The target here is CysQ from Campylobacter, a 3'(2'),5'-bisphosphate nucleotidase, and the binder is a 114-residue nanobody. CysQ enzymes clear the phosphorylated nucleotide left over from sulfate assimilation.

Target sequence, possibly one domain of the full protein: MKNTDDLLTLAKVAALAAGEQIKEHYENFTLTLKADRSPLTSADLAANEAIIKILSQSDLPVCSEEKILEPKSCENLERFWLVDPLDGTKEFIAKNGEFCVCIALIENERPMLGVIFIPHTNELFYASEGGAFKEILDAKGKILARTNLRQSRQNGKNFILLSHRSKSLKAKSIAAKLSLNHAKIGSAIKFCRLAEGSGGVYARFSPSCLWDNAAGDAIVCFSGGTVVDASTHLPPRYDIKTLSSPHFIALSRENLGLLEPILDLCEDKI
Starting nanobody: QVQLVESGGGLVQVGGSLRLSCVVSGSLSAIITMGWYRQAPGKRREMVADIWVLGKTNYAGSVKGRFTISRDNAKKTSYLQMNNVKPEDTGVYYCRLQLLATYWGQGTQVTVSS

Folding the sequences together gives this model.
Amino acid sequence: MKNTDDLLTLAKVAALAAGEQIKEHYENFTLTLKADRSPLTSADLAANEAIIKILSQSDLPVCSEEKILEPKSCENLERFWLVDPLDGTKEFIAKNGEFCVCIALIENERPMLGVIFIPHTNELFYASEGGAFKEILDAKGKILARTNLRQSRQNGKNFILLSHRSKSLKAKSIAAKLSLNHAKIGSAIKFCRLAEGSGGVYARFSPSCLWDNAAGDAIVCFSGGTVVDASTHLPPRYDIKTLSSPHFIALSRENLGLLEPILDLCEDKI
Amino acid sequence: QVQLVESGGGLVQVGGSLRLSCVVSGSLSAIITMGWYRQAPGKRREMVADIWVLGKTNYAGSVKGRFTISRDNAKKTSYLQMNNVKPEDTGVYYCRLQLLATYWGQGTQVTVSS
Repeated sequence: MKNTDDLLTLAKVAALAAGEQIKEHYENFTLTLKADRSPLTSADLAANEAIIKILSQSDLPVCSEEKILEPKSCENLERFWLVDPLDGTKEFIAKNGEFCVCIALIENERPMLGVIFIPHTNELFYASEGGAFKEILDAKGKILARTNLRQSRQNGKNFILLSHRSKSLKAKSIAAKLSLNHAKIGSAIKFCRLAEGSGGVYARFSPSCLWDNAAGDAIVCFSGGTVVDASTHLPPRYDIKTLSSPHFIALSRENLGLLEPILDLCEDKI
Repeated sequence: QVQLVESGGGLVQVGGSLRLSCVVSGSLSAIITMGWYRQAPGKRREMVADIWVLGKTNYAGSVKGRFTISRDNAKKTSYLQMNNVKPEDTGVYYCRLQLLATYWGQGTQVTVSS
């Protein structure tokens, strides 16, 4: 039986391999549109192929944005991988560096481990019950710096994190009523900034998919923060039968006191 | 820098056993594959065995059934157990690992004598 530490190592390896594919396609990529008009690049496809090849060693099902599990494969799943090979394809095309690789292992509809790799800055975030960490790597995978995300820190920020193209009046209203400054960051990198204390709040009131959020959920929660479904007030469930995520609130550990005020503001009051 | 340090080489009699180890010196985030290559005098360097992060292995046909590769992810170490060695196993054995780049050790001599 493969233990959690080995599965986390496998996920780290997969994320780094995907990151190399993304870097190789950064200057020269092909672009197509999916049926829903969202962009797909050769980087997304190459990253997906690299991840599937590596994760196959676990003999666990893999559900990725670029290769969704067949309906029969979704029945009675106890554990499965949930993958976004390149989160922030629009940021990749725009070349602003705010794209990442997301890998999570789901057990009982919750992420038991998660990895986010940011190829542009070589930042690797990973977490499980055993701990939450950030590594800064060189181009060859050598650790230049390693941070324990559970350690005491000063200067935890309370910024509300918004997408560059955010149109959420609700998130901006919450920020105004709680006197929170804004910071704009693309992709699932927002979860990484919560986990390291450089941001405080990520409130999502627009559509998103399970693979966008699972790895970040693990990293935030295992670093001492929280992620809650905005309607149930419970942790979000990652049910493979429903690929969409609920609206959610994610908080850094320094800002857990903001949960109740934010949930009160989320209620539909006329 | 990352360095690979081989040990365990030396003289061994035909039919005997020898265990090579390779320890990664320095801090790597993770390792995709670890493996062993060898080079006999006057020949090209050839793959002997490799092992992936969850233990999946590949062997050269000439050593299959006689050699066993293993790895310890926590210690970032690989082992090559060489059993029933033959004269053609003589050569310099190089540790190899791959993450975002390929890294090679300096090599360790294995000499099989009758």

Both chains are numbered sequentially from the first residue shown, so the binder numbers won't match the usual antibody schemes. Everything below, poses and binding changes alike, comes from a structure prediction model's own confidence in each modelled interface, and nothing has been measured.

In the starting pose, the nanobody sits on a mostly greasy patch formed by target helix residues (Leu7, Leu10, Val13, Leu16), with a loop from Ala139 to Ile143 along one side. In CDR1, the backbone of binder Ser27 pairs with target Ile143, and Ser29 hydrogen-bonds to target Glu135 while its backbone bonds to target Lys12 and Gly141. Binder Ile32 rests on target Val13. In CDR2, Trp52 covers target Gln57, Val53 sits on Thr9 and Leu10, and Leu54 nestles among Lys2, Asp6, Leu10, Gln57 and Ser58. In CDR3, Leu99 and Leu100 lie against target Leu16, and Tyr103 hydrogen-bonds to the backbone of target Lys140. This design serves as the baseline at the outset.

The first step is Ala30→Gly, in CDR1. The mutation renders the binder more potent at binding the target, by prediction, so Gly30 joins the baseline. Ala30 only grazed target Thr9 and Val13, and Gly30 keeps just a light touch on Val13. Elsewhere, the backbone of binder Val53 now hydrogen-bonds to target Gln57, and Leu99 reaches Val13. One plausible reading is that the smaller residue lets its neighbors settle better.

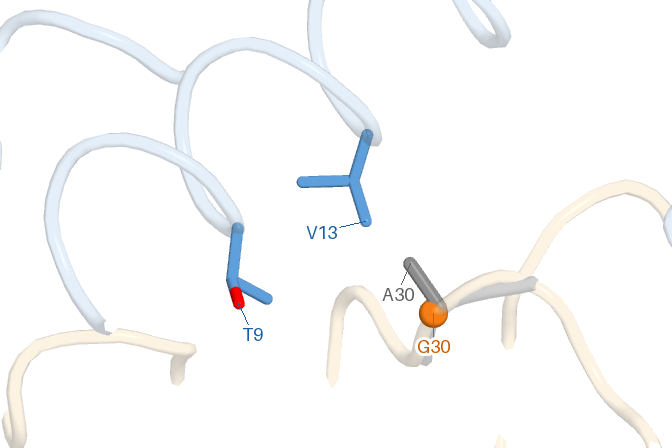
Close-up of Ala30→Gly near target Thr9 and Val13, with the old side chain gray, the new one orange and the target's residues blue. Each close-up shows one of several predicted models, with close polar atoms joined by dashes; a bond that most other predictions lack is treated as absent in the text.

Next comes Ile32→Thr + Leu100→Asn, one mutation in CDR1 and one in CDR3. In the presence of this pair, predicted binding to the target appears severely diminished, and the baseline stays put. Ile32 was resting on target Val13, and Leu100 on Leu16 and Lys140. With both changed, the model no longer places the binder with any certainty. Both mutations put a polar side chain where a greasy one was, which probably suits this surface poorly, but the step can't say which of them does more harm.

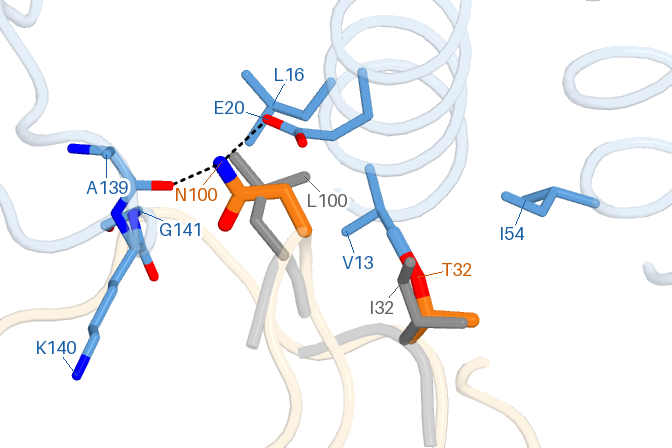
Close-up of Ile32→Thr and Leu100→Asn, with target Val13, Leu16, Glu20 and Lys140 among the residues drawn.

The following step is Trp52→Leu + Gln98→Glu, in CDR2 and CDR3. In simulations of the complex with the target, this variant is predicted to bind better than the baseline, so Leu52 and Glu98 are both carried forward. Trp52 covered target Gln57, and the smaller Leu52 still does. Residue 98 has no steady contact with the target before or after. The contacts don't explain the gain, and the two mutations aren't separated here, so neither earns the credit.

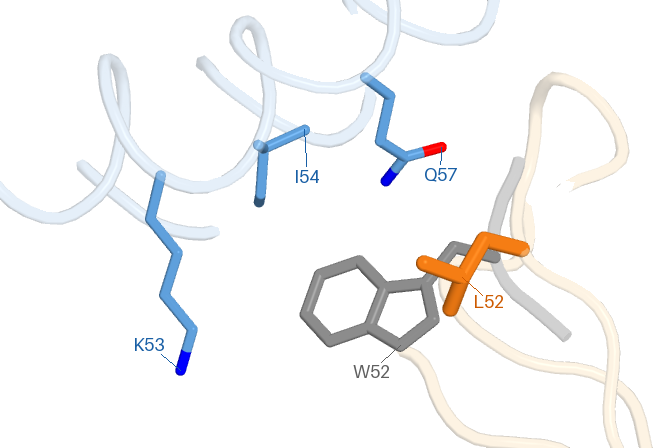
Close-up of Trp52→Leu, with target Lys53, Ile54 and Gln57 drawn.

Now Leu99→Phe, in CDR3. In log style: variant Leu99→Phe, predicted outcome, binder likely looser than the baseline. Leu99 stays. Leu99 lies against target Val13, Leu16 and Gly141, and Phe99 meets exactly the same three residues. The contact list therefore gives no reason for the loss; the extra bulk of the ring may simply fit less comfortably.

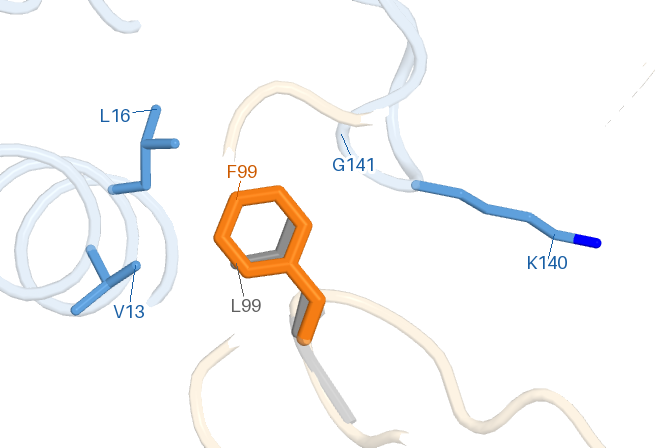
Close-up of Leu99→Phe, with target Val13, Leu16, Lys140 and Gly141 drawn.

Gly30→Ala puts the original CDR1 residue back into the current design. Versus the baseline, the model expects it to bind worse, so Gly30 is kept. Ala30 regains its faint contact with target Thr9 alongside Val13, but binder Leu28 loses its hold on target Lys142 and Leu99 loses Val13. This mirrors the first step: the methyl group adds almost nothing itself and seems to cost contacts nearby.

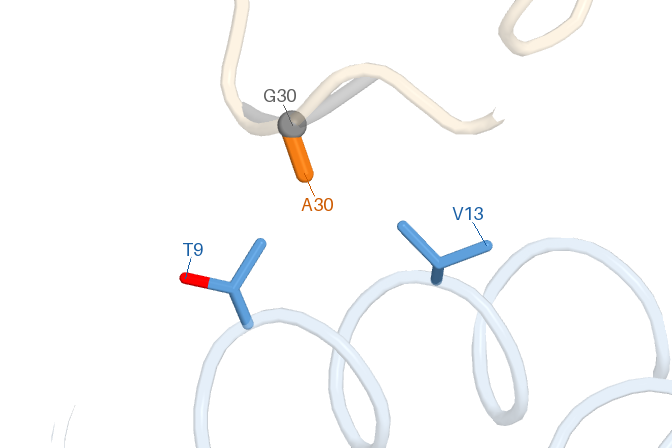
Close-up of Gly30→Ala, with target Thr9 and Val13 drawn.

Leu28→Ile, also in CDR1, is a subtle swap between two greasy side chains of equal size. The mutation renders the binder less potent at binding the target, according to the model, and Leu28 remains. Leu28 lay firmly against target Lys142, whereas Ile28 only brushes Lys140, Gly141, Lys142 and Ile143. Since size and polarity hardly change, the difference in shape is the likeliest cause.

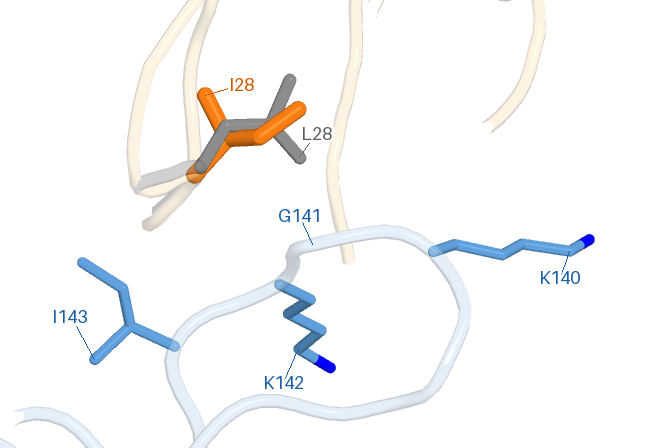
Close-up of Leu28→Ile, with target Lys140, Gly141, Lys142 and Ile143 drawn.

Leu28→Ile + Val53→Pro + Leu54→Asn extends that swap into CDR2. In the presence of these three mutations, predicted binding appears drastically diminished, and none is kept. In the baseline, Val53 sits on target Thr9 and Leu10, Leu54 touches five residues from Lys2 to Ser58, and the backbones of both bond to target Gln57. In the variant, the binder's placement becomes unreliable. Leu28→Ile alone cost much less, so the CDR2 pair probably accounts for most of the damage. Asparagine is a polar replacement for a greasy leucine, though the step doesn't separate it from the proline.

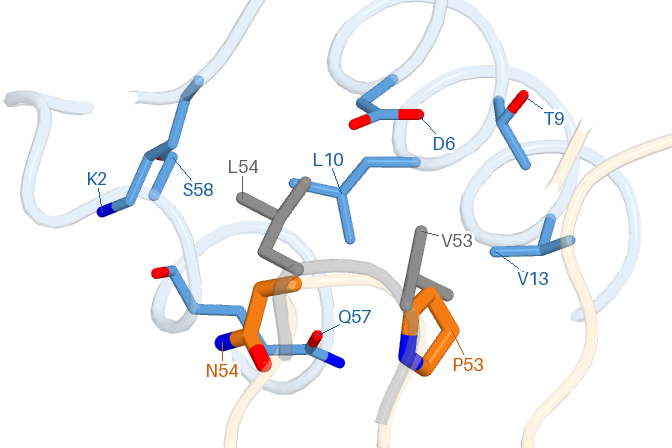
Close-up of Val53→Pro and Leu54→Asn, the variant laid onto the earlier design's pose, with Leu10, Gln57 and Ser58 among the target residues drawn.

Lys56→Asn is in CDR2. In simulations of the complex with the target, the variant is predicted to bind about as favorably as the baseline, and Lys56 stays. The lysine has no steady contact with the target, and Asn56 merely grazes Gln57. A side chain that contributes so little can presumably be swapped at little cost.

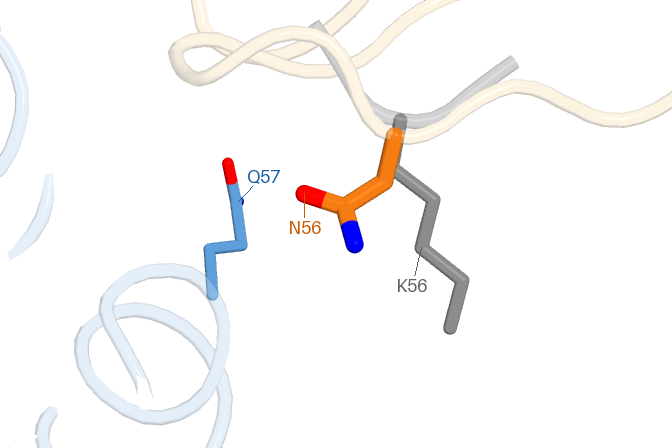
Close-up of Lys56→Asn, with target Gln57 drawn.

Leu100→Phe returns to CDR3. In log style again: variant Leu100→Phe, predicted outcome, binder likely looser than the baseline. Leu100 stays. It touches target Leu16 and Lys140, while Phe100 meets those two plus Glu20, Ala139 and Gly141. Yet binder Leu28, Leu99 and Ala101 each lose a contact, with Lys142, Val13 and Lys140 respectively. The larger ring seems to gain its own contacts at its neighbors' expense.

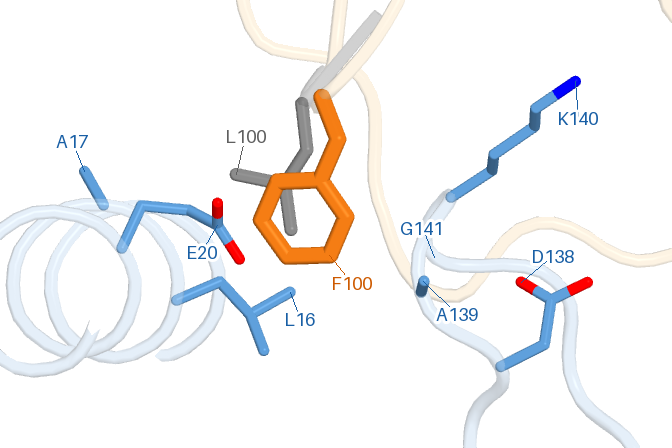
Close-up of Leu100→Phe, with target Leu16, Glu20, Ala139 and Lys140 among the residues drawn.

Gly30→Ala + Ile32→Leu + Leu52→Trp combines two returns to starting residues with one new mutation. Versus the baseline, this variant is predicted to bind about equally well, so the baseline doesn't move. Leu32 rests on target Val13 just as Ile32 did, and Trp52 covers Gln57 just as Leu52 did. Binder Leu28 trades Lys142 for Gly141. Gly30→Ala was unfavorable alone, so something in the other two may offset it, but the step can't say which.

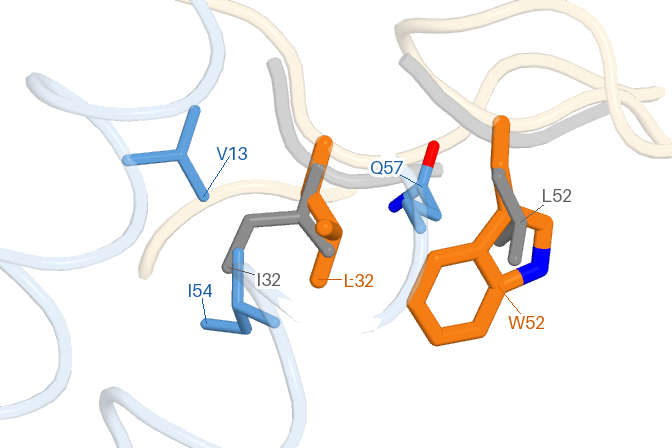
Close-up of Ile32→Leu and Leu52→Trp, with target Val13, Ile54 and Gln57 drawn.

Leu99→Trp tries a still larger aromatic at the CDR3 position where phenylalanine was tested. The mutation renders the binder far less potent at binding the target in the model's estimate, and Leu99 holds its place. Trp99 meets the same target residues as Leu99 (Val13, Leu16 and Gly141), but the backbone bond from binder Val53 to target Gln57 disappears. Excess bulk is a reasonable suspect.

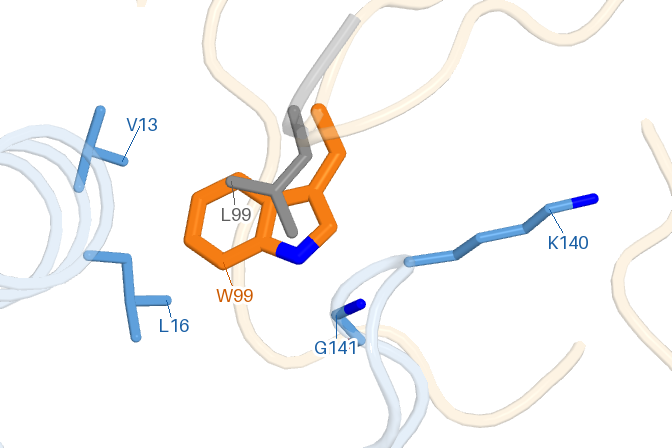
Close-up of Leu99→Trp, with target Val13, Leu16, Lys140 and Gly141 drawn.

Gly30→Ala + Ile32→Leu + Leu99→Phe revisits three positions together. In the presence of these mutations, predicted binding to the target appears enhanced, and all three enter the baseline. Leu32 stays on target Val13. Phe99 keeps Val13 and Leu16 but exchanges Gly141 for Ala17, and binder Ser29 adds contact with Ile143. Against that, Leu28 loses Lys142 and Leu100 loses Leu16. Gly30→Ala and Leu99→Phe were each unfavorable alone, so the benefit seems to depend on the combination. Ile32→Leu was never tested by itself, so its share is unknown.

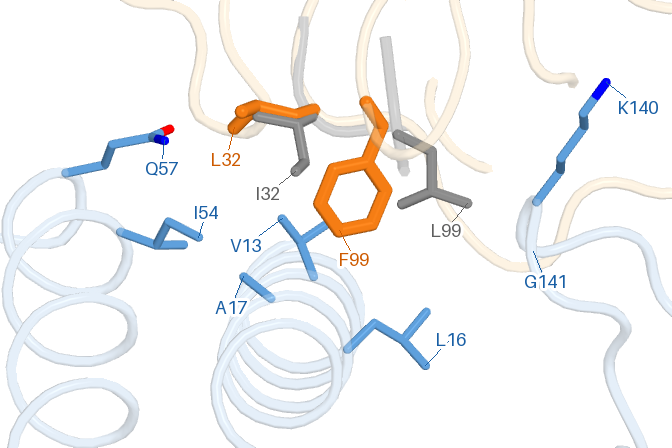
Close-up of Ile32→Leu and Leu99→Phe, with target Val13, Leu16, Ala17 and Gly141 among the residues drawn.

Ser27→Trp + Ser29→Met + Leu32→Phe changes much of CDR1. In simulations of the complex with the target, the variant is predicted to bind far less favorably than the baseline, and all three mutations are dropped. Ser27 and Ser29 sit close to the target, joined by backbone bonds to Ile143, Lys12 and Gly141, and Ser29 also bonds to Glu135. The model can't settle on a placement for the variant. Methionine can't replace the serine hydroxyl's hydrogen bond, which may be part of the problem, but the three effects aren't separated.

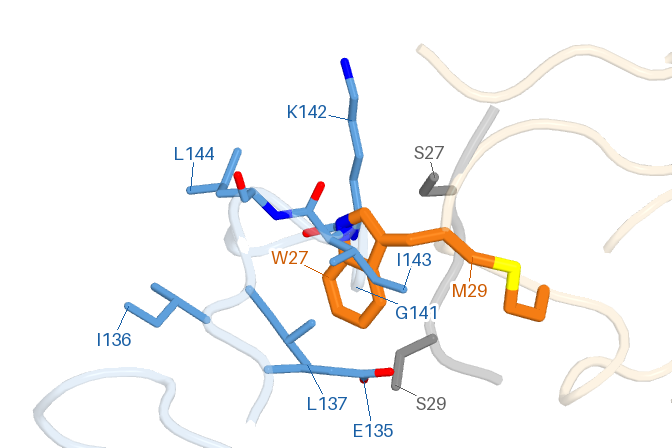
Close-up of Ser27→Trp and Ser29→Met, the variant laid onto the earlier design's pose, with target Glu135, Leu137, Gly141 and Ile143 among the residues drawn.

Leu28→Phe tests an aromatic at a position that now only skims the target. The log line would read: variant Leu28→Phe, predicted outcome, binder likely looser than the baseline. Leu28 stays. Both side chains lightly touch the same four target residues, Lys140 to Ile143, so the contacts don't account for the loss.

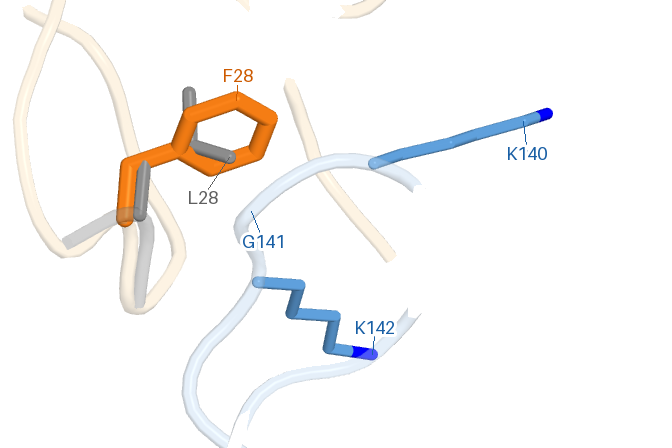
Close-up of Leu28→Phe, with target Lys140, Gly141 and Lys142 drawn.

Tyr103→Asp is in CDR3. Versus the baseline, the variant is predicted to bind much worse, and Tyr103 is retained. The tyrosine touches target Lys140 only lightly in the current pose, yet with Asp103 the binder's position is no longer dependable. A negative charge near a lysine might sound attractive, but here it apparently doesn't make up for losing the large aromatic side chain.

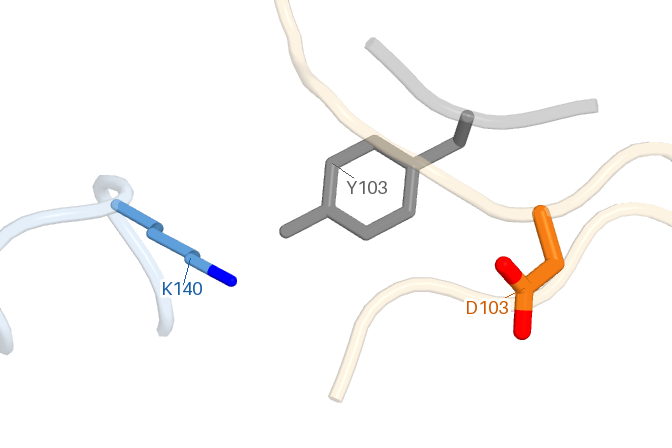
Close-up of Tyr103→Asp, the variant laid onto the earlier design's pose, with target Lys140 drawn.

Leu100→Trp puts a still larger side chain at the position where phenylalanine was tried. The mutation renders the binder much less potent at binding the target, again by prediction, so Leu100 stays. Leu100 contacts target Glu20 and Lys140, while Trp100 reaches those and also Leu16, Phe117, Ala139 and Gly141. More contact with a worse outcome suggests that the bulk strains the fit.

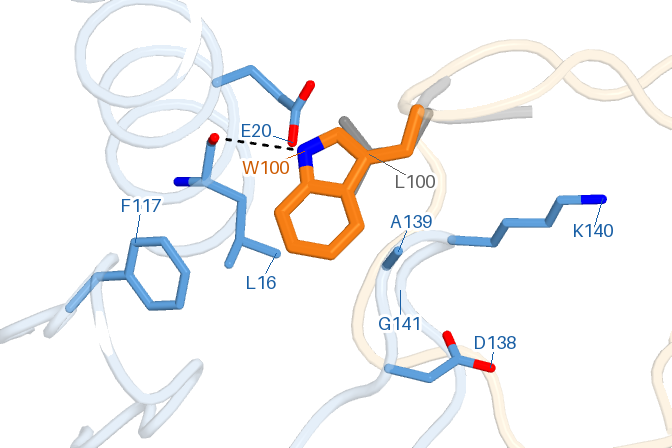
Close-up of Leu100→Trp, with target Leu16, Glu20, Phe117 and Lys140 among the residues drawn.

The overall best is therefore the design from the Gly30→Ala + Ile32→Leu + Leu99→Phe step, which also carries Leu52 and Glu98. Position 30 is back to its original alanine, leaving four differences from the start: Leu32, Leu52, Glu98 and Phe99. It is predicted to bind far better than the starting nanobody.

Final nanobody: QVQLVESGGGLVQVGGSLRLSCVVSGSLSAILTMGWYRQAPGKRREMVADILVLGKTNYAGSVKGRFTISRDNAKKTSYLQMNNVKPEDTGVYYCRLEFLATYWGQGTQVTVSS

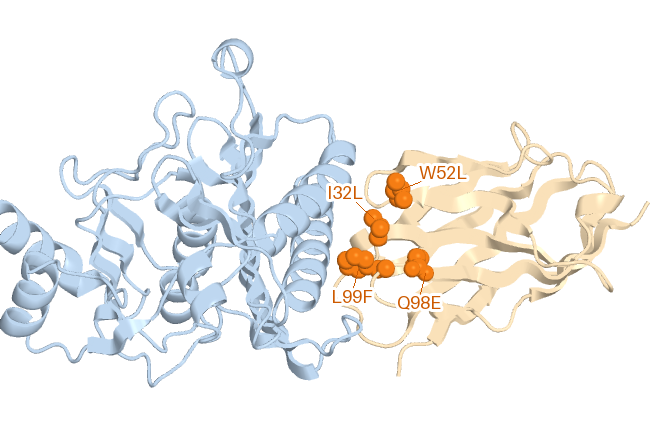
The whole final complex, with the target pale blue, the binder pale orange and the side chains that differ from the start shown as orange spheres.

So what does this target want? The predictions favor a snug, mostly greasy binder surface with a few well-placed hydrogen bonds. In CDR1, keep the small serines at 27 and 29, whose backbones pair with the target's loop, though they were only ever changed together. Keep leucine at 28, since both isoleucine and phenylalanine come out as predicted losses. A greasy residue at 32 suits target Val13, with leucine working in the best combination. In CDR2, Val53 and Leu54 look like the anchor over Leu10 and Gln57, so avoid proline and polar replacements there, bearing in mind that these too were only tested together. Position 52 seems to accept leucine or tryptophan over Gln57, and 56 tolerates asparagine. In CDR3, leucine is the best choice seen at 100, and Tyr103 shouldn't become aspartate. Position 99 depends on context: phenylalanine pays off only alongside Ala30 and Leu32, and tryptophan, tried only before those changes, looks too big. The broader lesson is that adding contacts isn't the same as improving the fit, and that a mutation rejected alone can be worth retrying once its neighbors change.